Side-chain preferences of a nanobody against transcription elongation factor 1 homolog

The surface that this nanobody covers on eukaryotic transcription elongation factor 1 homolog consists of an acidic helix with exposed hydrophobic side chains and the loops beside it.

Target sequence: MGKRKSSRKPQGSKKREPLETQFTCLFCNHPKAVTCKIDTTARIGYLKCKVCGQEWSHDTDALSEPIDVYSLWIDACEEVNKEN

Starting nanobody: QVQLVESGGGLVQPGGSLRLSCAASGSIGRVLVSGWYRQAPGKQRELVAHINLLGITNYADSVKGRFTISRDNAKNTVYLQMNSLKPEDTAVYYCNEQRLAPRPGGGGSYLVEPSWGQGTQVTVSS

Structure prediction before any mutation:
């Protein structure tokens, strides 16, 4: 049984779109340089840029996806940038 | 769906200048990265410049010092100022954006998939 691509809940599906796990780094601006992953047991998301070495982590919940880790990182970066 | 419309192209002599504009229709999500790309006949589309939401820019080596990317968030528009144009800059220029948007009904985010527009022709010839 496959899962539906919609990502709302597990269910069978014949159509599936890959979830994004690689993203543009905000500090070096290289595309697909940042990888996000989630440790579902620890409920922690991790982020690392393979080009400039940025690393970041944040708590996650059971519904979090790699892109949500990226979204949280974006918010954190924007908040720091406004202080400067 | 976000639509992107490029404008500002034309015919210009070597050494001339043009300013390209890319207007986005819609406001879904936030823009993470805006970019300009170009495609000359018989070649692959190539990156010209990026600017991200922190204002950090990258340029292709072939255009550094001559081209400047900028973004006006109030107008939802990204620009490419092209100075000291050369015949090898002749191409169709396209913009693209990557946006991060909340999922309908909540529960996280998704990347807004870009679609390429028709582009704007830049021709540098005497």
């Amino acid at each position: 049984m496959g899962k539906r691509k919609s990502s709302r809940k597990p269910q069978g599906s014949k159509k599936r779109e890959p979830l994004e796990t690689q993203f543009t780094c905000l500090f070096c601006n290289h595309p697909k340089a940042v990888t996000c992953k989630i440790d579902t047991t620890a409920r922690i998301g991790y982020l690392k840029c393979k080009v400039c070495g940025q690393e970041w982590s944040h708590d996650t919940d059971a519904l979090s996806e790699p892109i949500d880790v990226y979204s949280l990182w974006i918010d954190a970066c924007e908040e720091v940038n406004k202080e400067n | 769906q976000v639509q992107l419309v490029e404008s500002g192209g034309g015919l210009v002599q070597p050494g001339g200048s043009l300013r390209l504009s890319c207007a986005a229709s819609g406001s879904i999500g936030r823009v993470l990265v805006s970019g300009w790309y170009r495609q000359a006949p018989g070649k692959q589309r190539e990156l010209v410049a990026h600017i991200n939401l922190l204002g950090i820019t990258n340029y292709a080596d072939s255009v550094k010092g001559r081209f400047t990317i900028s973004r006006d968030n109030a107008k939802n528009t990204v620009y490419l100022q092209m100075n000291s144009l050369k015949p090898e800059d002749t191409a169709v220029y396209y913009c693209n954006e990557q946006r991060l948007a909340p999922r309908p009904g909540g529960g996280g985010s998704y990347l807004v998939e870009p679609s390429w527009g028709q582009g704007t022709q830049v021709t540098v010839s005497s």

Numbering is sequential along each chain and follows no antibody scheme. All structures and binding effects described here come from computation, not experiment. Each step alters the incumbent, the best design so far, and is compared with it.

1. Gly107Arg, in CDR3, improves predicted binding. The glycine has no lasting contact, whereas the arginine forms a salt bridge with target Asp61 and rests against Leu63. A long cationic side chain plausibly suits this loop, offering both charge and a nonpolar stem. The variant becomes the incumbent.

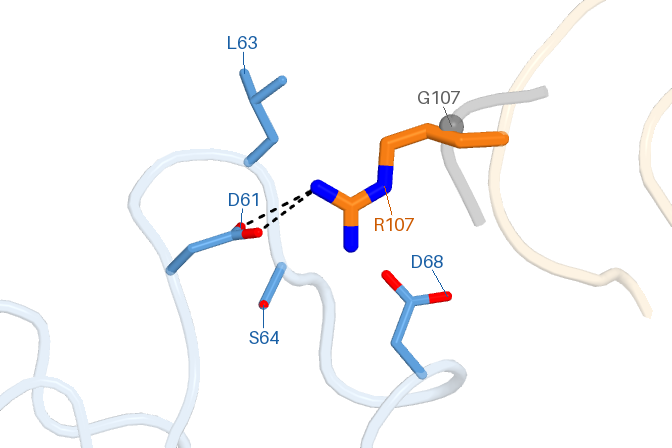
Gly107Arg near target Asp61, Leu63, Ser64 and Asp68, with the old side chain gray, the new one orange and target residues blue. Each close-up shows one of several predicted models, with close polar atoms joined by dashes; the text counts only contacts that most of the models share.

2. Arg30Lys in CDR1 and Ser109Gly in CDR3 together rank worse. Lysine retains the salt bridges to target Asp75 and Glu78, and glycine, like serine, only grazes Ile67, Asp68 and Ser71. Binder Asn52 and Arg107 even gain hydrogen bonds, so the contacts do not explain the decline. Neither change is kept.

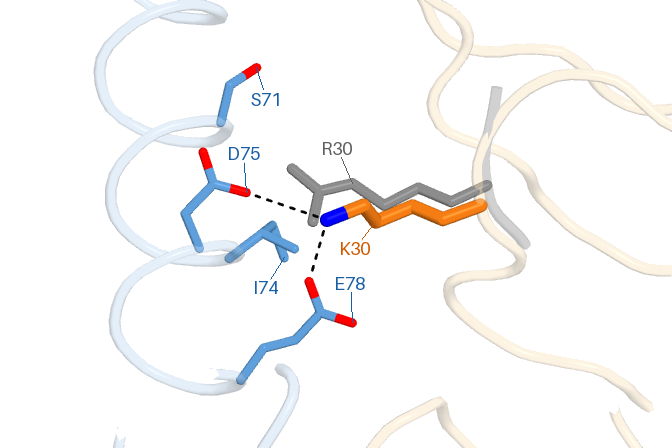
Arg30Lys with target Ser71, Ile74, Asp75 and Glu78.

3. With His50Arg in CDR2 and Arg107Leu, predicted affinity decreases. Arg50 hydrogen-bonds to the backbone of target Asn29, a residue the histidine only brushes, and lies against Pro31. Leu107, however, loses hold of Asp61 and Leu63. That loss probably outweighs the gain, although the changes are not separated, and the incumbent stays.

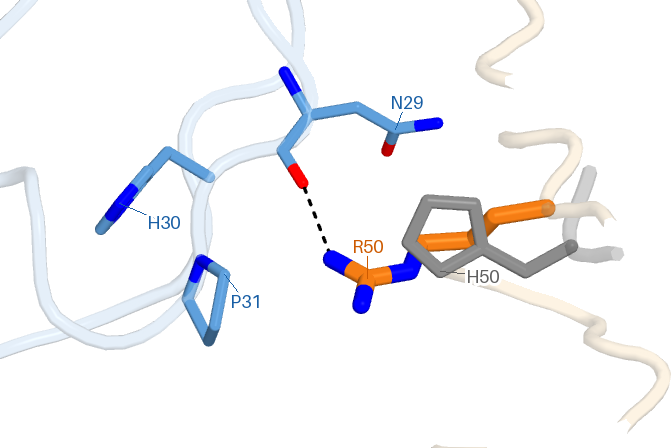
His50Arg with target Asn29, His30 and Pro31.

4. Leu32Gly in CDR1, paired with Gly108Thr in CDR3, underperforms badly in silico. No reliable binding arrangement emerges. In the incumbent, Leu32 covers target Tyr70 and Ile74, while Gly108 hardly reaches Asp68. Removing that hydrophobic cover is a likely cause, but threonine may also restrict the glycine-rich loop. Both changes are dropped.

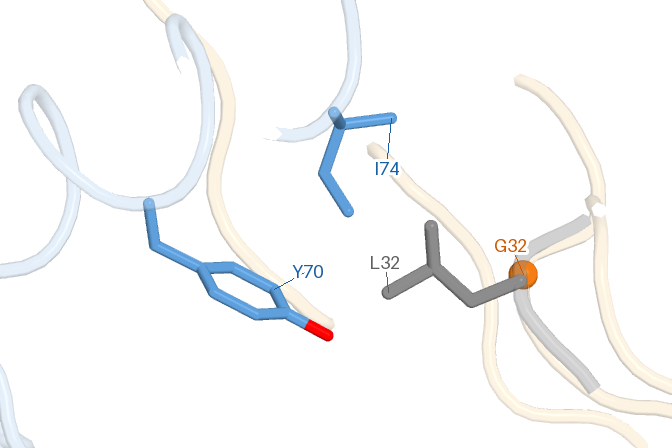
Leu32Gly, laid onto the incumbent's pose, with target Tyr70 and Ile74.

5. The predicted effect of Leu53Val in CDR2 with Tyr110Trp in CDR3 is strongly negative. Leu53 sits against target Leu26 and Glu78, and Tyr110 only skims Ile67. The variant cannot be placed with confidence and is discarded; valine may be too short, or tryptophan too bulky.

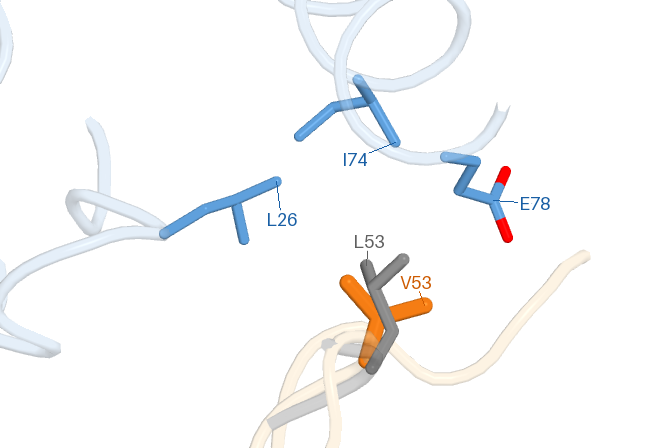
Leu53Val, laid onto the incumbent's pose, with target Leu26, Ile74 and Glu78.

6. Ile56His in CDR2, combined with Ser109Gly, reduces predicted binding. Histidine preserves the contact with target Phe27 and adds hydrogen bonds to the backbone of Leu26 and Phe27, while Gly109 merely grazes Ile67. The new bonds may not repay the cost of shielding polar groups from water, or the glycine, shared with step 2, may be responsible. The incumbent stands.

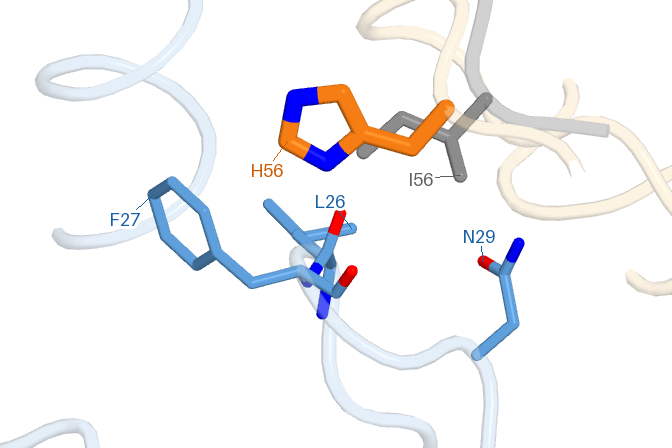
Ile56His with target Leu26, Phe27 and Asn29.

7. Leu53Arg alone ranks far worse. The leucine's packing against target Leu26 and Glu78 gives way to a complex with no dependable pose. Despite the nearby glutamate, the site appears to need a nonpolar side chain, and leucine is retained.

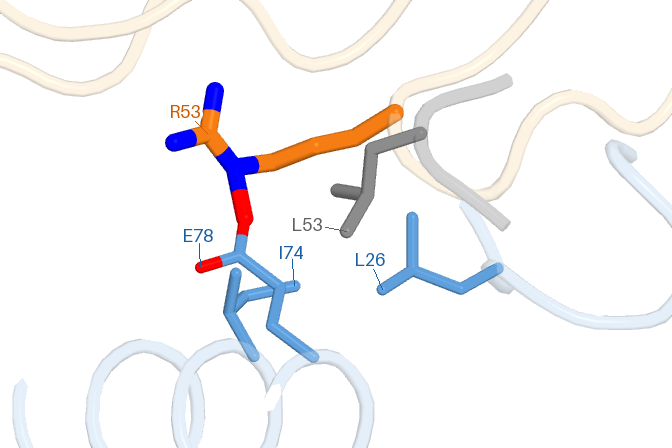
Leu53Arg with target Leu26, Ile74 and Glu78.

8. Leu53Ile together with Leu100Ile in CDR3 outperforms the incumbent in silico. Ile53 still meets target Leu26 and Glu78, while position 100 keeps Ile67 and exchanges Ser71 for Ile74, a more hydrophobic partner. Hydrogen bonds also appear from binder Asn52 to Asn29, from Arg107 to the Leu63 backbone and from the Ser109 backbone to Asp68. A closer fit is plausible, though neither change can be credited alone. Both are carried forward.

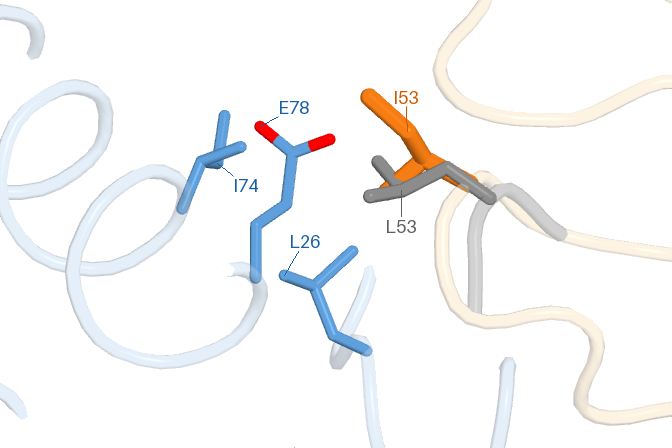
Leu53Ile with target Leu26, Ile74 and Glu78.

9. Ile56Phe leaves predicted binding essentially unchanged. Either residue lies against target Phe27 and hydrogen-bonds to Asn29 through its own backbone. The aromatic ring seems to be accommodated without benefit, so isoleucine remains.

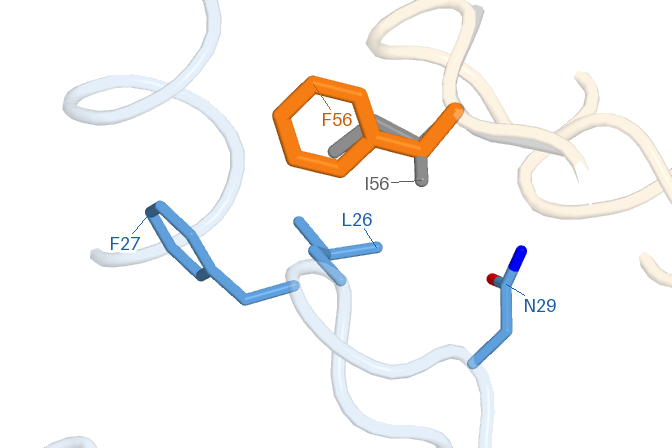
Ile56Phe with target Leu26, Phe27 and Asn29.

10. For His50Leu with Ser109Asp, predicted affinity increases greatly. Leu50, like histidine, scarcely touches target Asn29. Asp109 gives up the serine's contacts with Ile67 and Asp68 for a hydrogen bond to Ser71, and binder Arg107 loses its bond to the Leu63 backbone. These small rearrangements do not account for so large a gain, which could reflect an effect within the nanobody. The pair enters the incumbent.

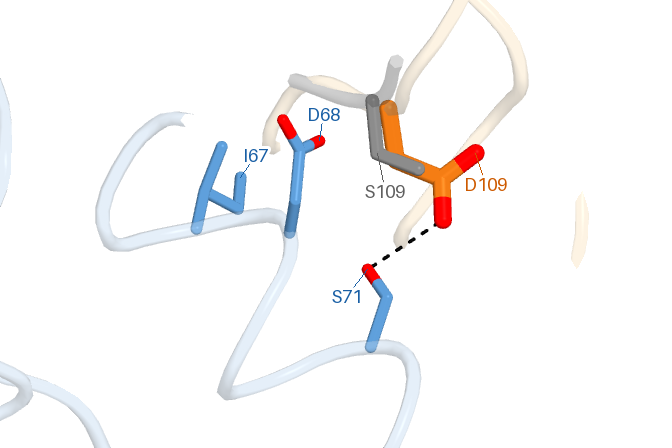
Ser109Asp with target Ile67, Asp68 and Ser71.

11. Ile53Phe with Pro114Asp in CDR3 ranks much worse. Phenylalanine adds target Ile74 to Leu26 and Glu78, and position 114 makes no steady contact in either form. The pose shifts: new hydrogen bonds reach Thr24 and Cys28, but binder Arg103, Arg107 and Asp109 lose their links to Glu65, Asp61 and Ser71, respectively. The ring may displace the nanobody, or losing proline may reshape CDR3. Neither change is adopted.

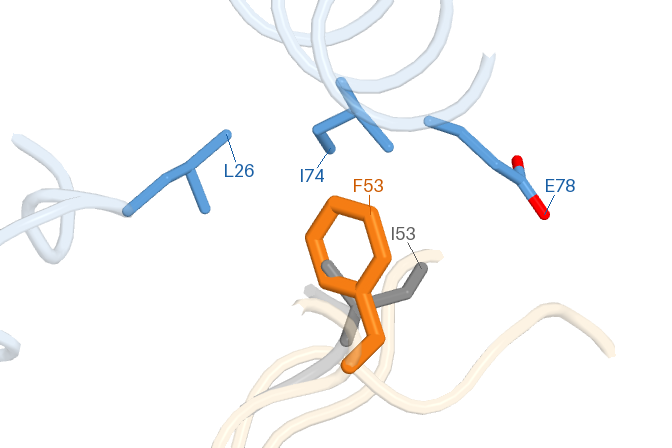
Ile53Phe with target Leu26, Ile74 and Glu78.

12. Arg30Lys with Thr57Gln in CDR2 has a roughly neutral predicted effect. Lysine again pairs with target Asp75 and Glu78, and position 57 stays at the fringe of Asn29. Either cation appears to serve, which points tentatively to Gly109 as the liability in step 2. The incumbent is kept.

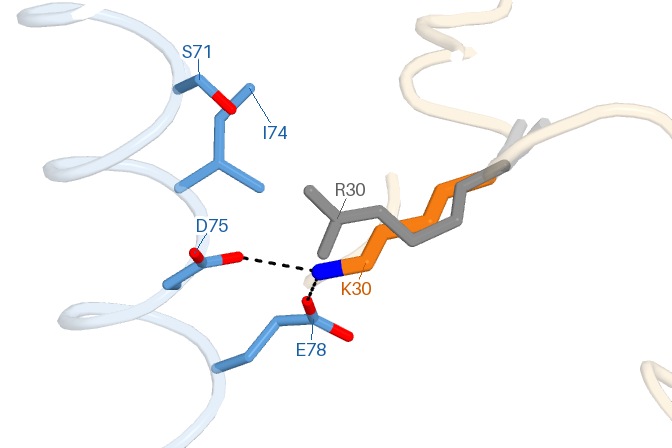
Arg30Lys with target Ser71, Ile74, Asp75 and Glu78.

13. Asp109Phe ranks about level with the incumbent. The hydrogen bond to target Ser71 is replaced by packing against Ile67 and Ser71. Packing may compensate for the bond, or His50Leu may have supplied much of the gain in step 10. Aspartate stays, although it seems dispensable.

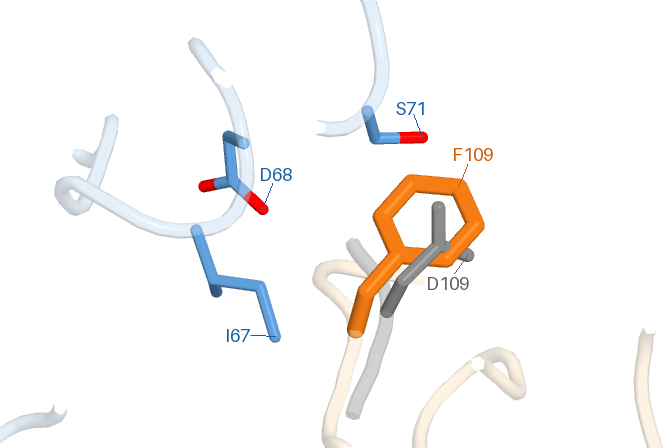
Asp109Phe with target Ile67, Asp68 and Ser71.

14. When Asn52Tyr in CDR2 accompanies Arg107Lys, predicted binding is sharply reduced. The variant has no trustworthy pose. In the incumbent, Asn52 hydrogen-bonds to target Asn29 and the Leu26 backbone, and Arg107 engages Asp61 and Leu63. Since lysine conserves the charge, crowding by tyrosine is the likelier, though unisolated, cause. The pair is rejected.

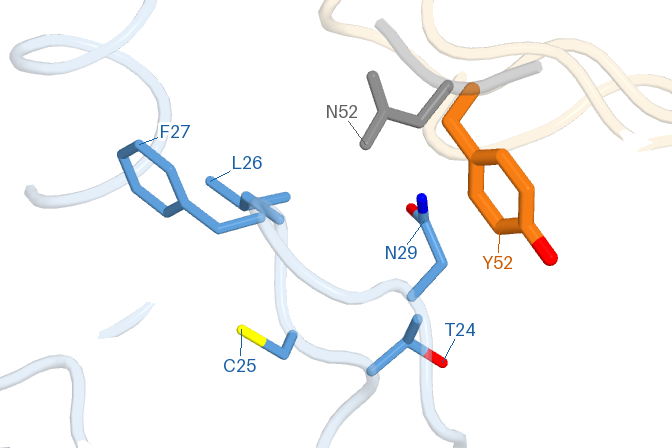
Asn52Tyr with target Thr24, Cys25, Leu26, Phe27 and Asn29.

15. Leu32Arg and Leu111Ile, the latter in CDR3, have a large negative predicted effect. Arg32 still lies on target Tyr70 and Ile74 and adds hydrogen bonds to Thr24 and Tyr70. Ile111 keeps Phe23 and Ile67 but loses Glu20. Confining a charge against a hydrophobic patch may be costly, as may the altered branching at 111. Both leucines are retained.

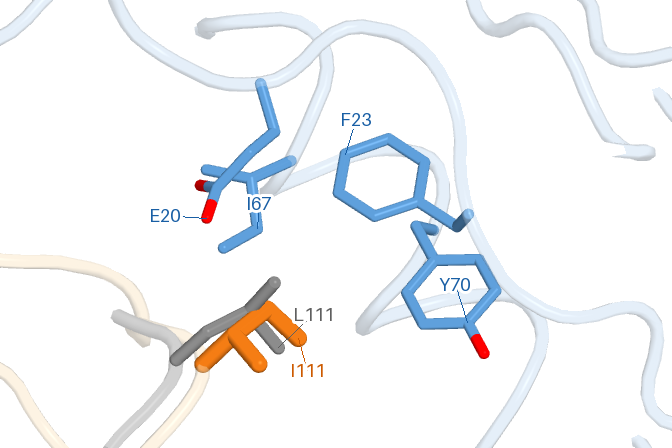
Leu111Ile with target Glu20, Phe23, Ile67 and Tyr70.

16. Leu54Phe, in CDR2, underperforms by a wide margin in silico. The ring meets the same target residues as leucine (Leu26, Cys77, Glu78 and Asn81), but neighboring binder Ile53 loses contact with Leu26 and Glu78. The added bulk apparently pushes its neighbor off the surface, and the change is dropped.

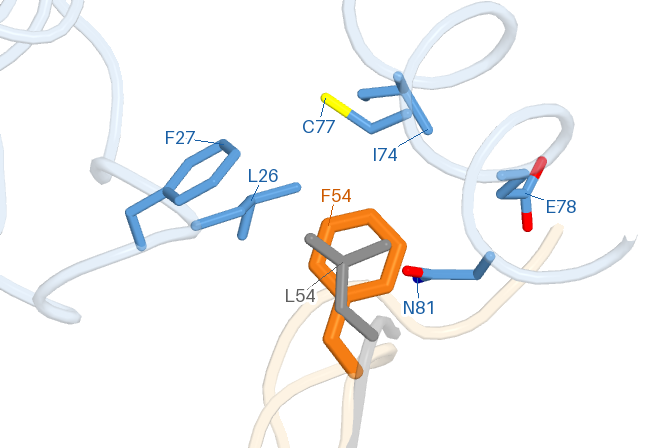
Leu54Phe with target Leu26, Phe27, Ile74, Cys77, Glu78 and Asn81.

The best design overall is that of step 10, carrying His50Leu, Leu53Ile, Leu100Ile, Gly107Arg and Ser109Asp. It ranks far better than the starting nanobody, and its interface is modelled with confidence.

Final nanobody: QVQLVESGGGLVQPGGSLRLSCAASGSIGRVLVSGWYRQAPGKQRELVALINILGITNYADSVKGRFTISRDNAKNTVYLQMNSLKPEDTAVYYCNEQRIAPRPGGRGDYLVEPSWGQGTQVTVSS

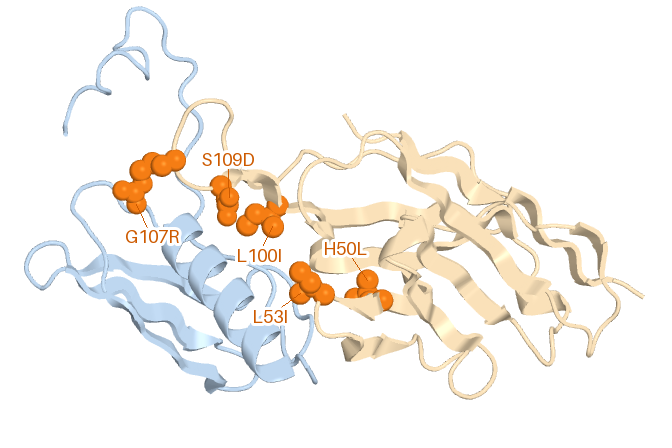
The whole final complex, with the target pale blue, the binder pale orange and side chains that differ from the start as orange spheres.

The predictions favor medium-sized aliphatic side chains over the target's hydrophobic patches: binder Leu32 on Tyr70 and Ile74, Ile53 and Leu54 around Leu26, Ile100 on Ile67 and Ile74, and Leu111 on Phe23 and Ile67. They also favor cations facing the acidic residues, with arginine or lysine at 30 for Asp75 and Glu78, Arg103 for Glu65 and Arg107 for Asp61, only the last being supported by an isolated gain. Compact, polar Asn52 and Asn58 bond to the target loop around Asn29. Position 56 accepts isoleucine or phenylalanine, and 109 accepts aspartate or phenylalanine, best modelled alongside Leu50.

The clearest changes to avoid are arginine at 53 and phenylalanine at 54. Paired changes also caution against glycine or arginine at 32, tyrosine at 52, valine or phenylalanine at 53, and glycine at 109. On this surface, the predictions reward a close aliphatic fit and well-placed charge more reliably than extra bulk or additional hydrogen bonds.